Student: The target is a Uma2 family endonuclease from Aureimonas: MNEPRTAEPWSPTRFLRWQEGEDALHELVDGFPLKLPEDVTRRHDRLAVALIGWLGTALRGTRYVPFTRRFAVETRPGQIRRPAVGVDAGATAPEAWIASEPIAVFEIVTDLLRDFNRLRKIADYQRAPFLRHIVFCDEASPRAVHWSRLTGAGWDEASVEGLDAVLPLTGLGVTLPLRALYASALV

The starting nanobody, numbered sequentially along its chain, is: QVQLVESGGGLVQAGGSLRLSCAASGFTFSMGVMAWFRRAPGKEREFVAAIIVSEGITFYTDSVKGRFTISRDHAKNTVSLQMNSLRPEDTAVYYCAALIRTRSLRIAEDYTYWGQGTRVTVSA

The predicted pose of the binder on its target:
């Protein structure tokens, strides 16, 4: 579904109310709703399931709650993103549509090295005040890029490949091995 | 700031056992990976075992599976390597290492912090 562009950027309130009436999922980017792809490959879906399953087990008994793409992160006033998987640390109301304290976000992408939209998403996520981990996972191979928030305003970036790679998610108190995501999802 | 100190090395006959310990300071025990590497005379360092400290998930090189056990002790901030059924081929200096960044856990060059090593000699 495509809405004609207006001369006026959308407020988050307008966007969220409008999104309630839409079947297709959207993000709010620079004041305009952008439609997300409706379908994912089996490979993408299995990675998301593996990741949610691992996080659910690893974070059991903590205040950290994994969430799926239908939930949202407001990275700055008026900018709303929907990561493939995220982790919320806040006491978020049951009826809410936006995480109150998103600590980590995970994206699953088909071409990790060639998606220019990835760069814009990374910049958006880096502005989110509670976010400590941003991970982009390659859909087809055990490869990831991990941004970790440093003390202060900076971010550390690391790229890894292979089933023996590990991602310390220090903001969550756990370390994610790529084998946990890829060994089952790629078969 | 992070300091790793190995202990427990020594001389043992083939078939015997030793327990190595690595005491960590300046390292939050719930962070990252701790590992054992070894260096035999004239050889490069090789991966022996690793543990994801927060999760307790363990990894071993094939030649030590079933004989060596890596474990953690939260109260003492230590990681141990129980070495059973020792062979002369296990003779090496054993190093404790720690990795706190996104990296590959089996590659020595990816580890940031190292102990000074403890010598293990297995006589025939």
């Amino acid at each position: 579904m495509n809405e004609p562009r207006t001369a006026e950027p959308w407020s988050p309130t307008r966007f969220l109310r409008w999104q309630e009436g839409e079947d297709a999922l959207h993000e709010l980017v620079d004041g305009f709703p952008l439609k997300l792809p409706e379908d994912v490959t089996r490979r993408h879906d299995r990675l998301a399931v593996a990741l949610i399953g691992w996080l659910g087990t690893a974070l059991r008994g903590t205040r950290y709650v994994p969430f799926t793409r239908r939930f949202a992160v407001e990275t700055r006033p008026g900018q709303i993103r929907r990561p493939a998987v995220g982790v919320d640390a806040g006491a978020t109301a049951p009826e809410a549509w936006i995480a109150s304290e998103p600590i980590a976000v995970f994206e699953i992408v088909t071409d990790l090295l060639r998606d220019f939209n990835r760069l814009r998403k990374i910049a958006d996520y880096q502005r989110a005040p509670f976010l400590r981990h941003i991970v982009f996972c390659d859909e087809a191979s055990p490869r990831a890029v991990h941004w970790s928030r440093l003390t202060g305003a900076g971010w550390d970036e690391a790229s890894v490949e292979g089933l023996d790679a590990v991602l310390p998610l220090t903001g969550l108190g756990v370390t994610l091995p790529l084998r946990a995501l890829y060994a089952s999802a790629l078969v | 700031q992070v300091q790793l100190v190995e202990s427990g090395g020594g001389l043992v006959q083939a078939g015997g056992s030793l327990r190595l310990s690595c005491a960590a300071s300046g390292f939050t025990f719930s962070m990252g990976v701790m590992a054992w590497f070894r260096r035999a005379p004239g050889k490069e360092r090789e991966f022996v075992a690793a543990i994801i400290v927060s999760e307790g998930i363990t990894f071993y090189t094939d030649s030590v599976k079933g004989r060596f056990t890596i474990s953690r002790d939260h109260a003492k901030n230590t990681v141990s390597l129980q070495m059973n059924s020792l062979r002369p081929e296990d003779t090496a200096v054993y190093y404790c290492a720690a990795l706190i960044r996104t990296r590959s856990l089996r590659i020595a060059e990816d580890y940031t912090y190292w102990g000074q090593g403890t010598r293990v000699t297995v006589s025939a």

Tutor: All structures and effects on binding here are computed estimates, untested by experiment.

Student: What happens with Glu55→Gly in the binder's CDR2 and Thr102→Leu in its CDR3?

Tutor: The variant ranks far worse. Glu55 originally rests against target Trp54 and Val174, while Thr102 hydrogen-bonds to target His146 and nestles among Ala158, Val160 and Leu167. Glycine removes a side chain and leucine lacks the hydroxyl, so either could matter, but there is no reliable pose to inspect.

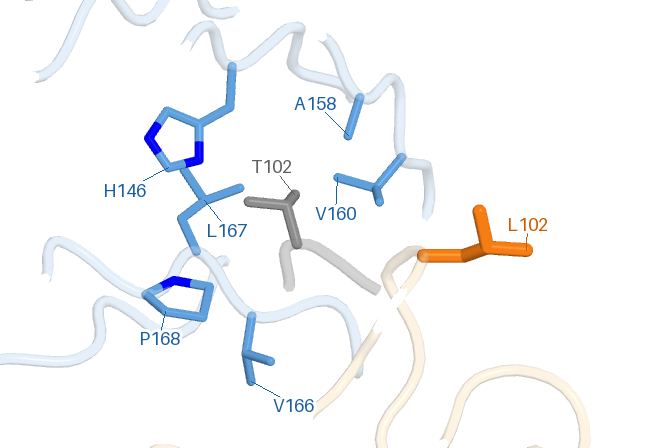
Thr102→Leu, with the old side chain gray, the new one orange, and target residues including His146 and Val160 blue. Only one of the repeated predictions is pictured each time, with dashes for its possible hydrogen bonds; the text goes by what most predictions agree on, which may be fewer bonds.

Student: And Ser104→Asn alone, in CDR3?

Tutor: The predicted effect is positive. Serine only grazes target Glu161, Asp164 and Ala165, whereas asparagine packs against Asp164. Its longer polar side chain probably reaches this acidic loop more easily. This becomes the working design.

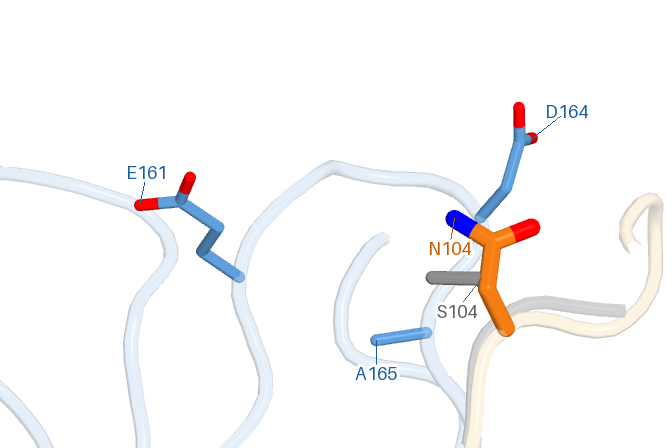
Ser104→Asn beside target Glu161, Asp164 and Ala165.

Student: How about Met31→Asp in CDR1 with Ile52→Leu in CDR2?

Tutor: The calculation strongly disfavors them. Met31 lies against target Thr170, and Ile52 against target Thr175 and Pro177. The variant cannot be placed with confidence. Aspartate brings charge to a packing position and leucine moves a branch point, and either might spoil the fit.

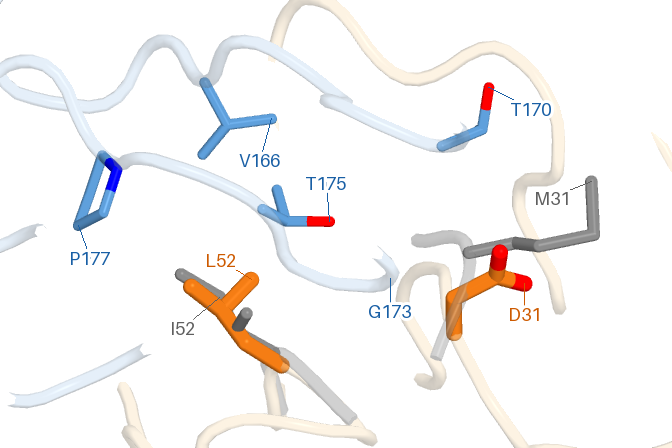
Ile52→Leu and Met31→Asp near target Thr170, Thr175 and Pro177.

Student: What about Leu105→Val and Arg106→Leu in CDR3?

Tutor: That is a much poorer predicted binder, with no dependable pose. Leu105 makes a backbone hydrogen bond with target Asp164 and packs against it and Val166, while Arg106 forms a salt bridge with the same aspartate. Leucine cannot supply that charge, and the shorter valine may pack less well.

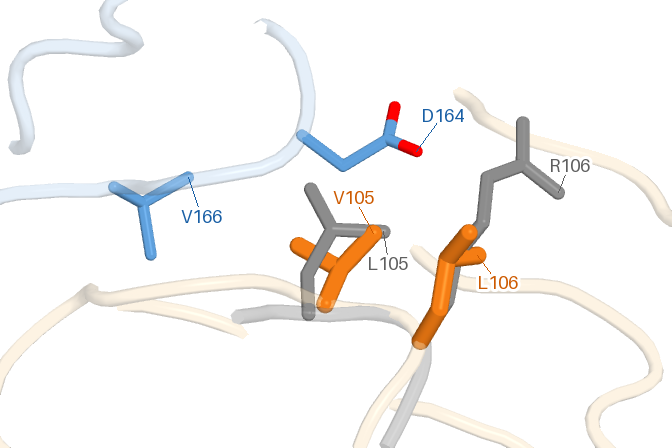
Leu105→Val and Arg106→Leu overlaid on the earlier pose, by target Asp164 and Val166.

Student: Suppose that loop takes Leu99→Asn and Arg103→Phe.

Tutor: The pair is predicted to be very harmful. Leu99 contacts target Val166, and Arg103 hydrogen-bonds to that valine, backbone to backbone. Polar asparagine may suit the valine poorly, or phenylalanine may disturb the loop, but the new contacts are too uncertain to tell.

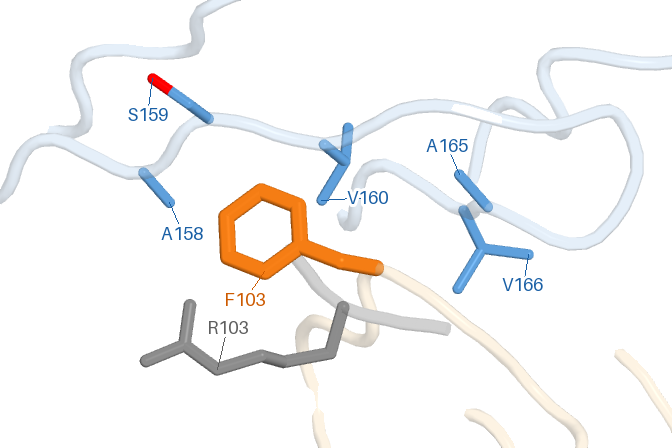
Arg103→Phe overlaid on the earlier pose, by target Val160 and Val166.

Student: How do Gly32→Arg in CDR1 and Ser54→Thr in CDR2 fare?

Tutor: They rank far worse, and no convincing complex emerges. Binder Gly32 just brushes target Thr175, whose backbone hydrogen-bonds with binder Ser54. Threonine keeps a hydroxyl, but its added methyl, or the much larger arginine, could crowd this strand.

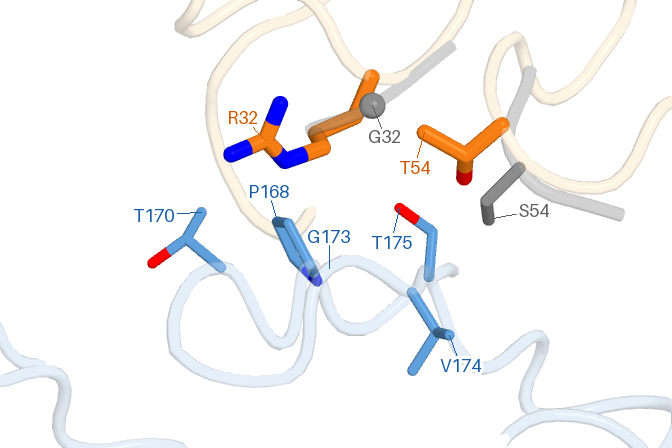
Ser54→Thr and Gly32→Arg near target Gly173, Val174 and Thr175.

Student: What do Ile100→Phe and Thr112→Asp do in CDR3?

Tutor: They are predicted to be helpful, and both join the working design. Position 100 only skims target Pro168 before and after, and neither residue at 112 makes a lasting target contact. Elsewhere, binder Met31 gains packing against target Gly173, while binder Arg101 loses its salt bridge to target Asp156, and binder Thr102 its packing against target His146. These contacts don't readily explain the gain.

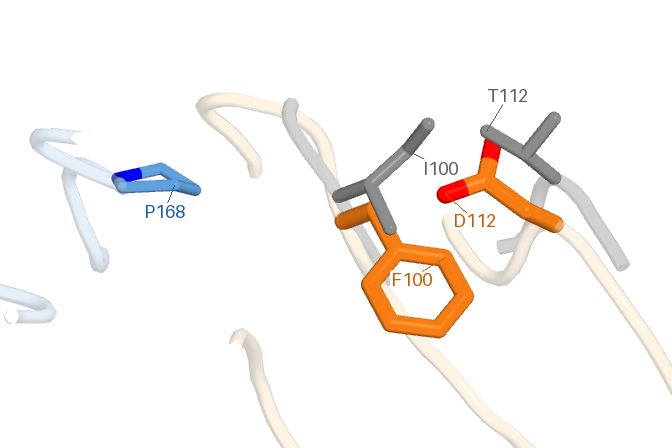
Ile100→Phe and Thr112→Asp, shown with target Pro168.

Student: And Gly32→Ala in CDR1 with Phe59→Thr in CDR2?

Tutor: This variant ranks better and becomes the working design. Ala32 has no steady contact with the target. Phe59 lightly touches target Asp164, Pro177 and Arg179, whereas threonine grazes only Asp164. Binder Ile52 gains packing against target Val166, so the loops may settle more comfortably, though neither change can be credited alone.

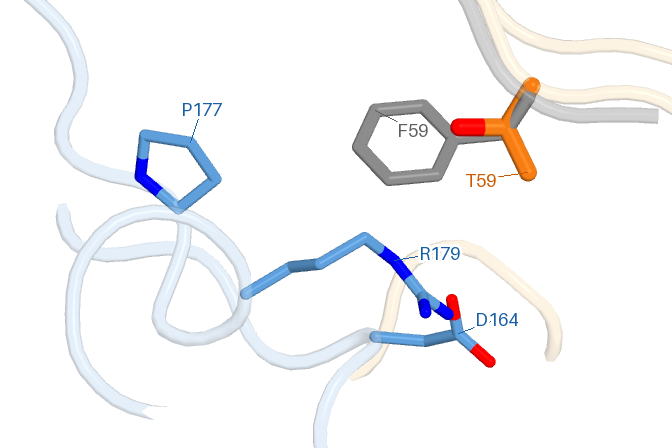
Phe59→Thr near target Asp164, Pro177 and Arg179.

Student: What comes of Thr102→Asn together with Arg103→Phe?

Tutor: The predicted effect is strongly negative. The old residues bond to target His146 and the Val166 backbone, respectively, and their replacements have no trustworthy placement. Asparagine can hydrogen-bond, but lacks the methyl that may suit threonine's hydrophobic neighbors. Phenylalanine at 103 again has a companion change, so its share is unclear.

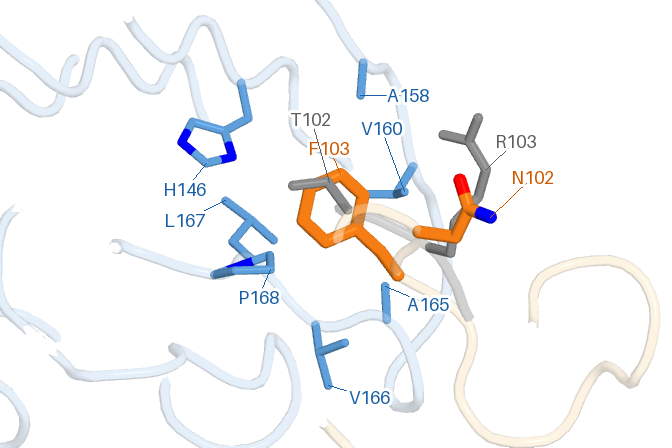
Arg103→Phe and Thr102→Asn overlaid on the earlier pose, by target His146 and Val166.

Student: How about Glu55→Ile with Arg101→Val?

Tutor: It ranks far worse. Ile55 keeps glutamate's contacts with target Trp54 and Val174 and adds Pro177, while position 101 still only brushes target Val166 and Pro168. Binder Met31 and Ser54 even gain packing, against target Pro168 and Val174 respectively. The contacts don't explain the drop, a reminder that extra packing need not improve predicted binding.

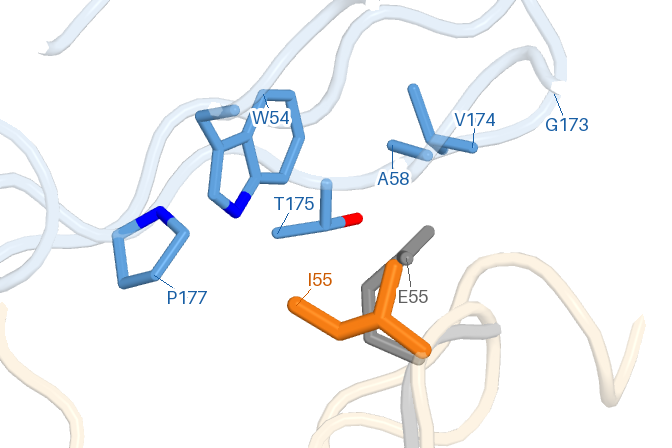
Glu55→Ile beside target Trp54, Val174 and Pro177.

Student: What if the binder takes Ser54→Tyr and Leu105→Glu?

Tutor: That is heavily disfavored by the calculation, and its position on the target is unresolved. Tyrosine may be too long to reproduce serine's bond to the target Thr175 backbone. Glutamate puts a negative charge where leucine meets target Asp164 and Val166, plausibly repelling the first and suiting the second poorly.

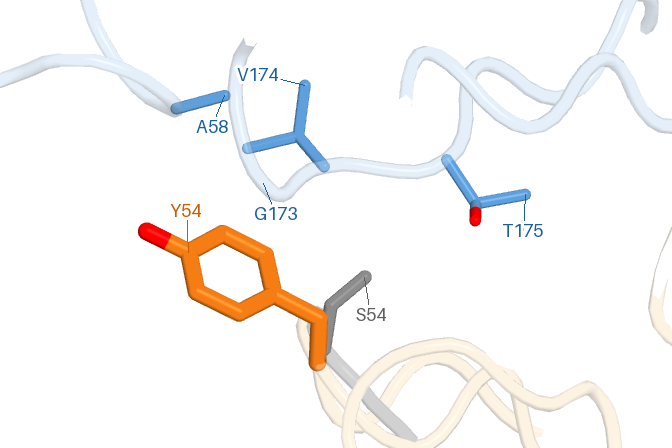
Ser54→Tyr overlaid on the earlier pose, by target Val174 and Thr175.

Student: And Ser54→Gly with Thr102→Gln?

Tutor: This is a far poorer predicted binder, lacking a credible pose. Both original residues make hydrogen bonds, to target Thr175 and His146 respectively. Glycine has no hydroxyl to offer, and glutamine's polar group may overshoot the histidine.

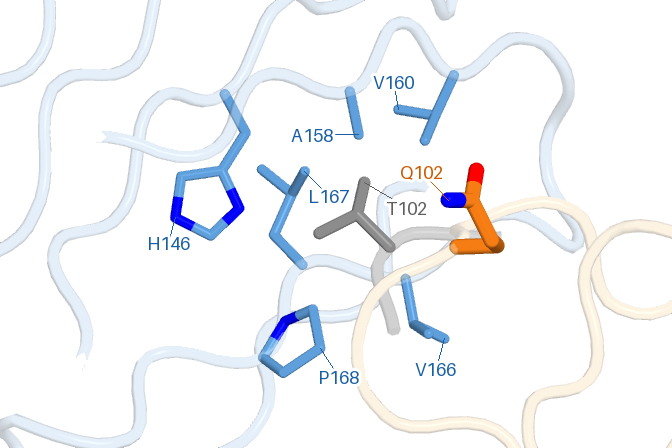
Thr102→Gln among target His146, Ala158, Val160 and Leu167.

Student: Where do Ile52→Trp and Leu105→Lys land?

Tutor: They rank far worse than the working design. There, Ile52 sits against target Val166, Thr175 and Pro177, and binder Leu105 shares Val166. No new contacts can be read with confidence. Tryptophan may be too bulky, and lysine, despite nearby target Asp164, may replace leucine's packing poorly.

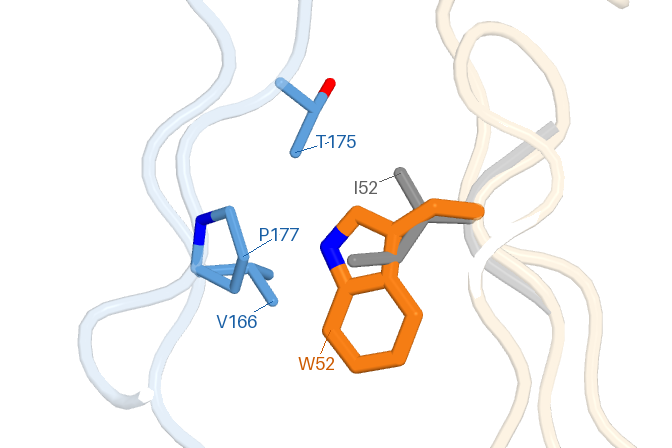
Ile52→Trp overlaid on the earlier pose, by target Val166, Thr175 and Pro177.

Student: What about Arg103→Lys with the reversal Asn104→Ser?

Tutor: Together they are predicted to be harmless, ranking about level, so the working design stays as it is. Lysine keeps the backbone bond to target Val166, while serine only grazes target Asp164 and Ala165. Lysine might offset the loss of asparagine's packing, or asparagine might matter less in this background.

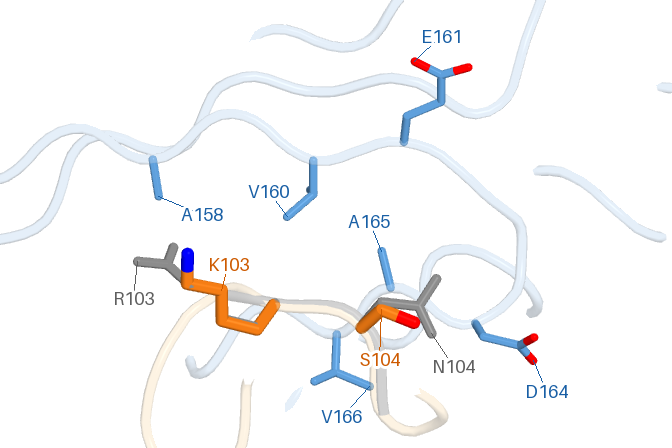
Arg103→Lys and Asn104→Ser near target Asp164, Ala165 and Val166.

Student: And Arg103→His by itself?

Tutor: It ranks worse. The backbone bond to target Val166 survives, so that contact doesn't account for the difference. A long, flexible, positive side chain may suit this position better than a ring, which would also fit the lysine and phenylalanine variants.

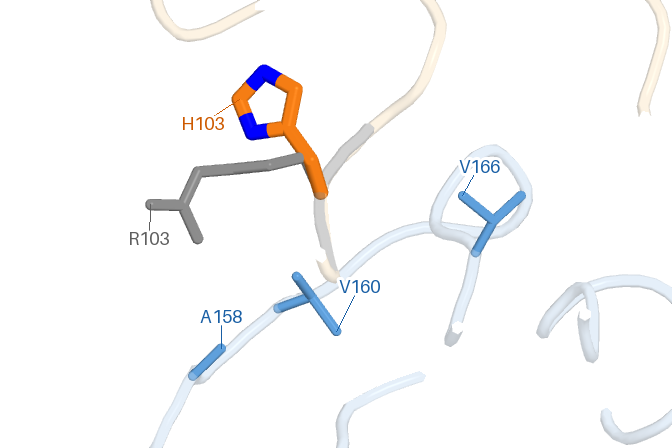
Arg103→His beside target Ala158, Val160 and Val166.

Student: How does Thr102→Phe do with Asp112→Thr?

Tutor: The predicted effect is sharply negative, leaving no well-defined complex. Phenylalanine cannot make threonine's hydrogen bond to target His146 and may overfill the space by Val160 and Leu167. Binder Asp112 has no steady target contact, but it comes from a favored pair, so its reversal could contribute.

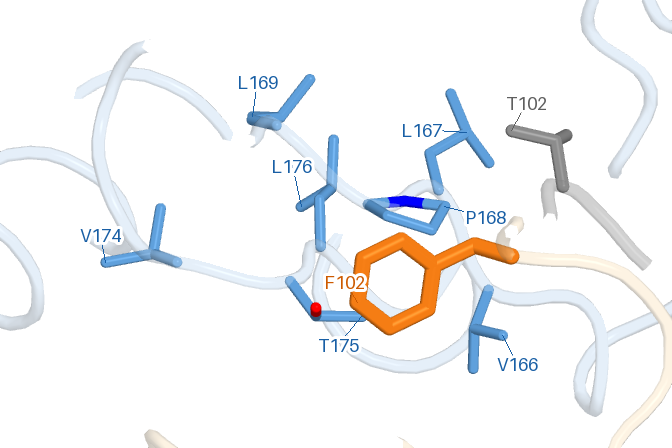
Thr102→Phe overlaid on the earlier pose, by target Val166, Leu167 and Pro168.

Student: What happens with Leu99→Trp and Arg106→Tyr?

Tutor: The calculation strongly disfavors this variant and cannot place it reliably. Leu99 now only brushes target Val166, and tryptophan may not fit there. Tyrosine removes Arg106's charge from near the similarly charged target Arg179, but also forfeits the salt bridge to Asp164.

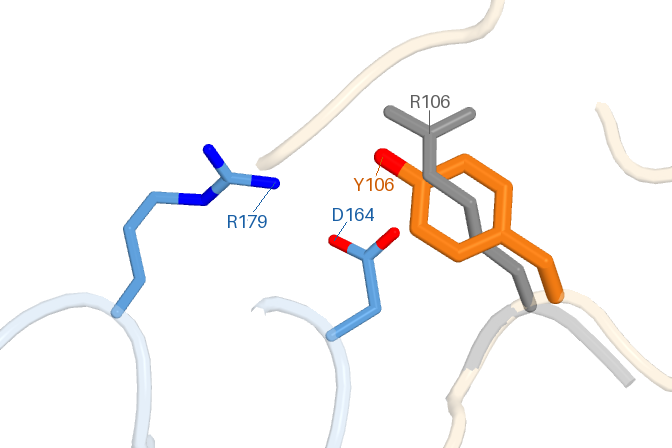
Arg106→Tyr overlaid on the earlier pose, by target Asp164 and Arg179.

Student: Which design is best overall?

Tutor: The one carrying Gly32→Ala, Phe59→Thr, Ile100→Phe, Ser104→Asn and Thr112→Asp ranks far better than the start and has a confidently predicted interface. Its sequence is: QVQLVESGGGLVQAGGSLRLSCAASGFTFSMAVMAWFRRAPGKEREFVAAIIVSEGITTYTDSVKGRFTISRDHAKNTVSLQMNSLRPEDTAVYYCAALFRTRNLRIAEDYDYWGQGTRVTVSA

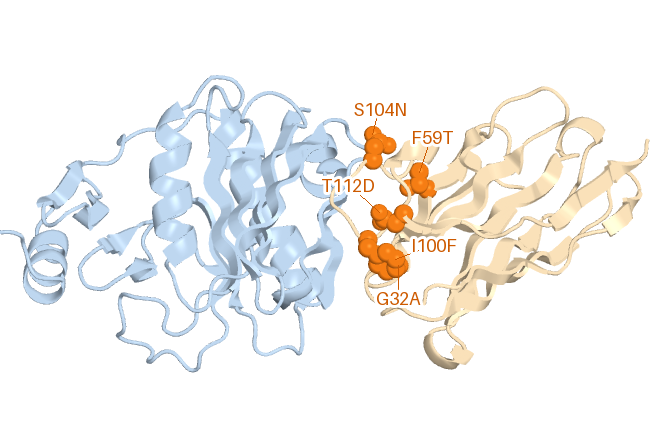
The final complex, with the target pale blue, the binder pale orange and side chains that differ from the start as orange spheres.

Student: So what does this target want from a binder?

Tutor: The predictions favor a CDR3 whose backbone pairs with target Val166 and Asp164 through binder positions 103 and 105. Around those bonds, they favor small, hydroxyl-bearing Thr102 at target His146, arginine or perhaps lysine at 103, hydrophobic Leu105 on target Val166, and polar Asn104 and positive Arg106 at target Asp164.

In the other binder loops, they favor nonpolar Met31 against target Thr170 and Gly173, branched Ile52 across target Val166, Thr175 and Pro177, small Ser54 bonding to the target Thr175 backbone, and Glu55 beside target Trp54 and Val174.

The predicted gains come from positions that start with little or no target contact. The calculation disfavors histidine at 103, and variants that enlarge 52, 54 or 102, put charge at 31 or 105, or remove it from 55 or 106. Most of those warnings rest on paired changes, so they apply more firmly to the combinations than to any single residue.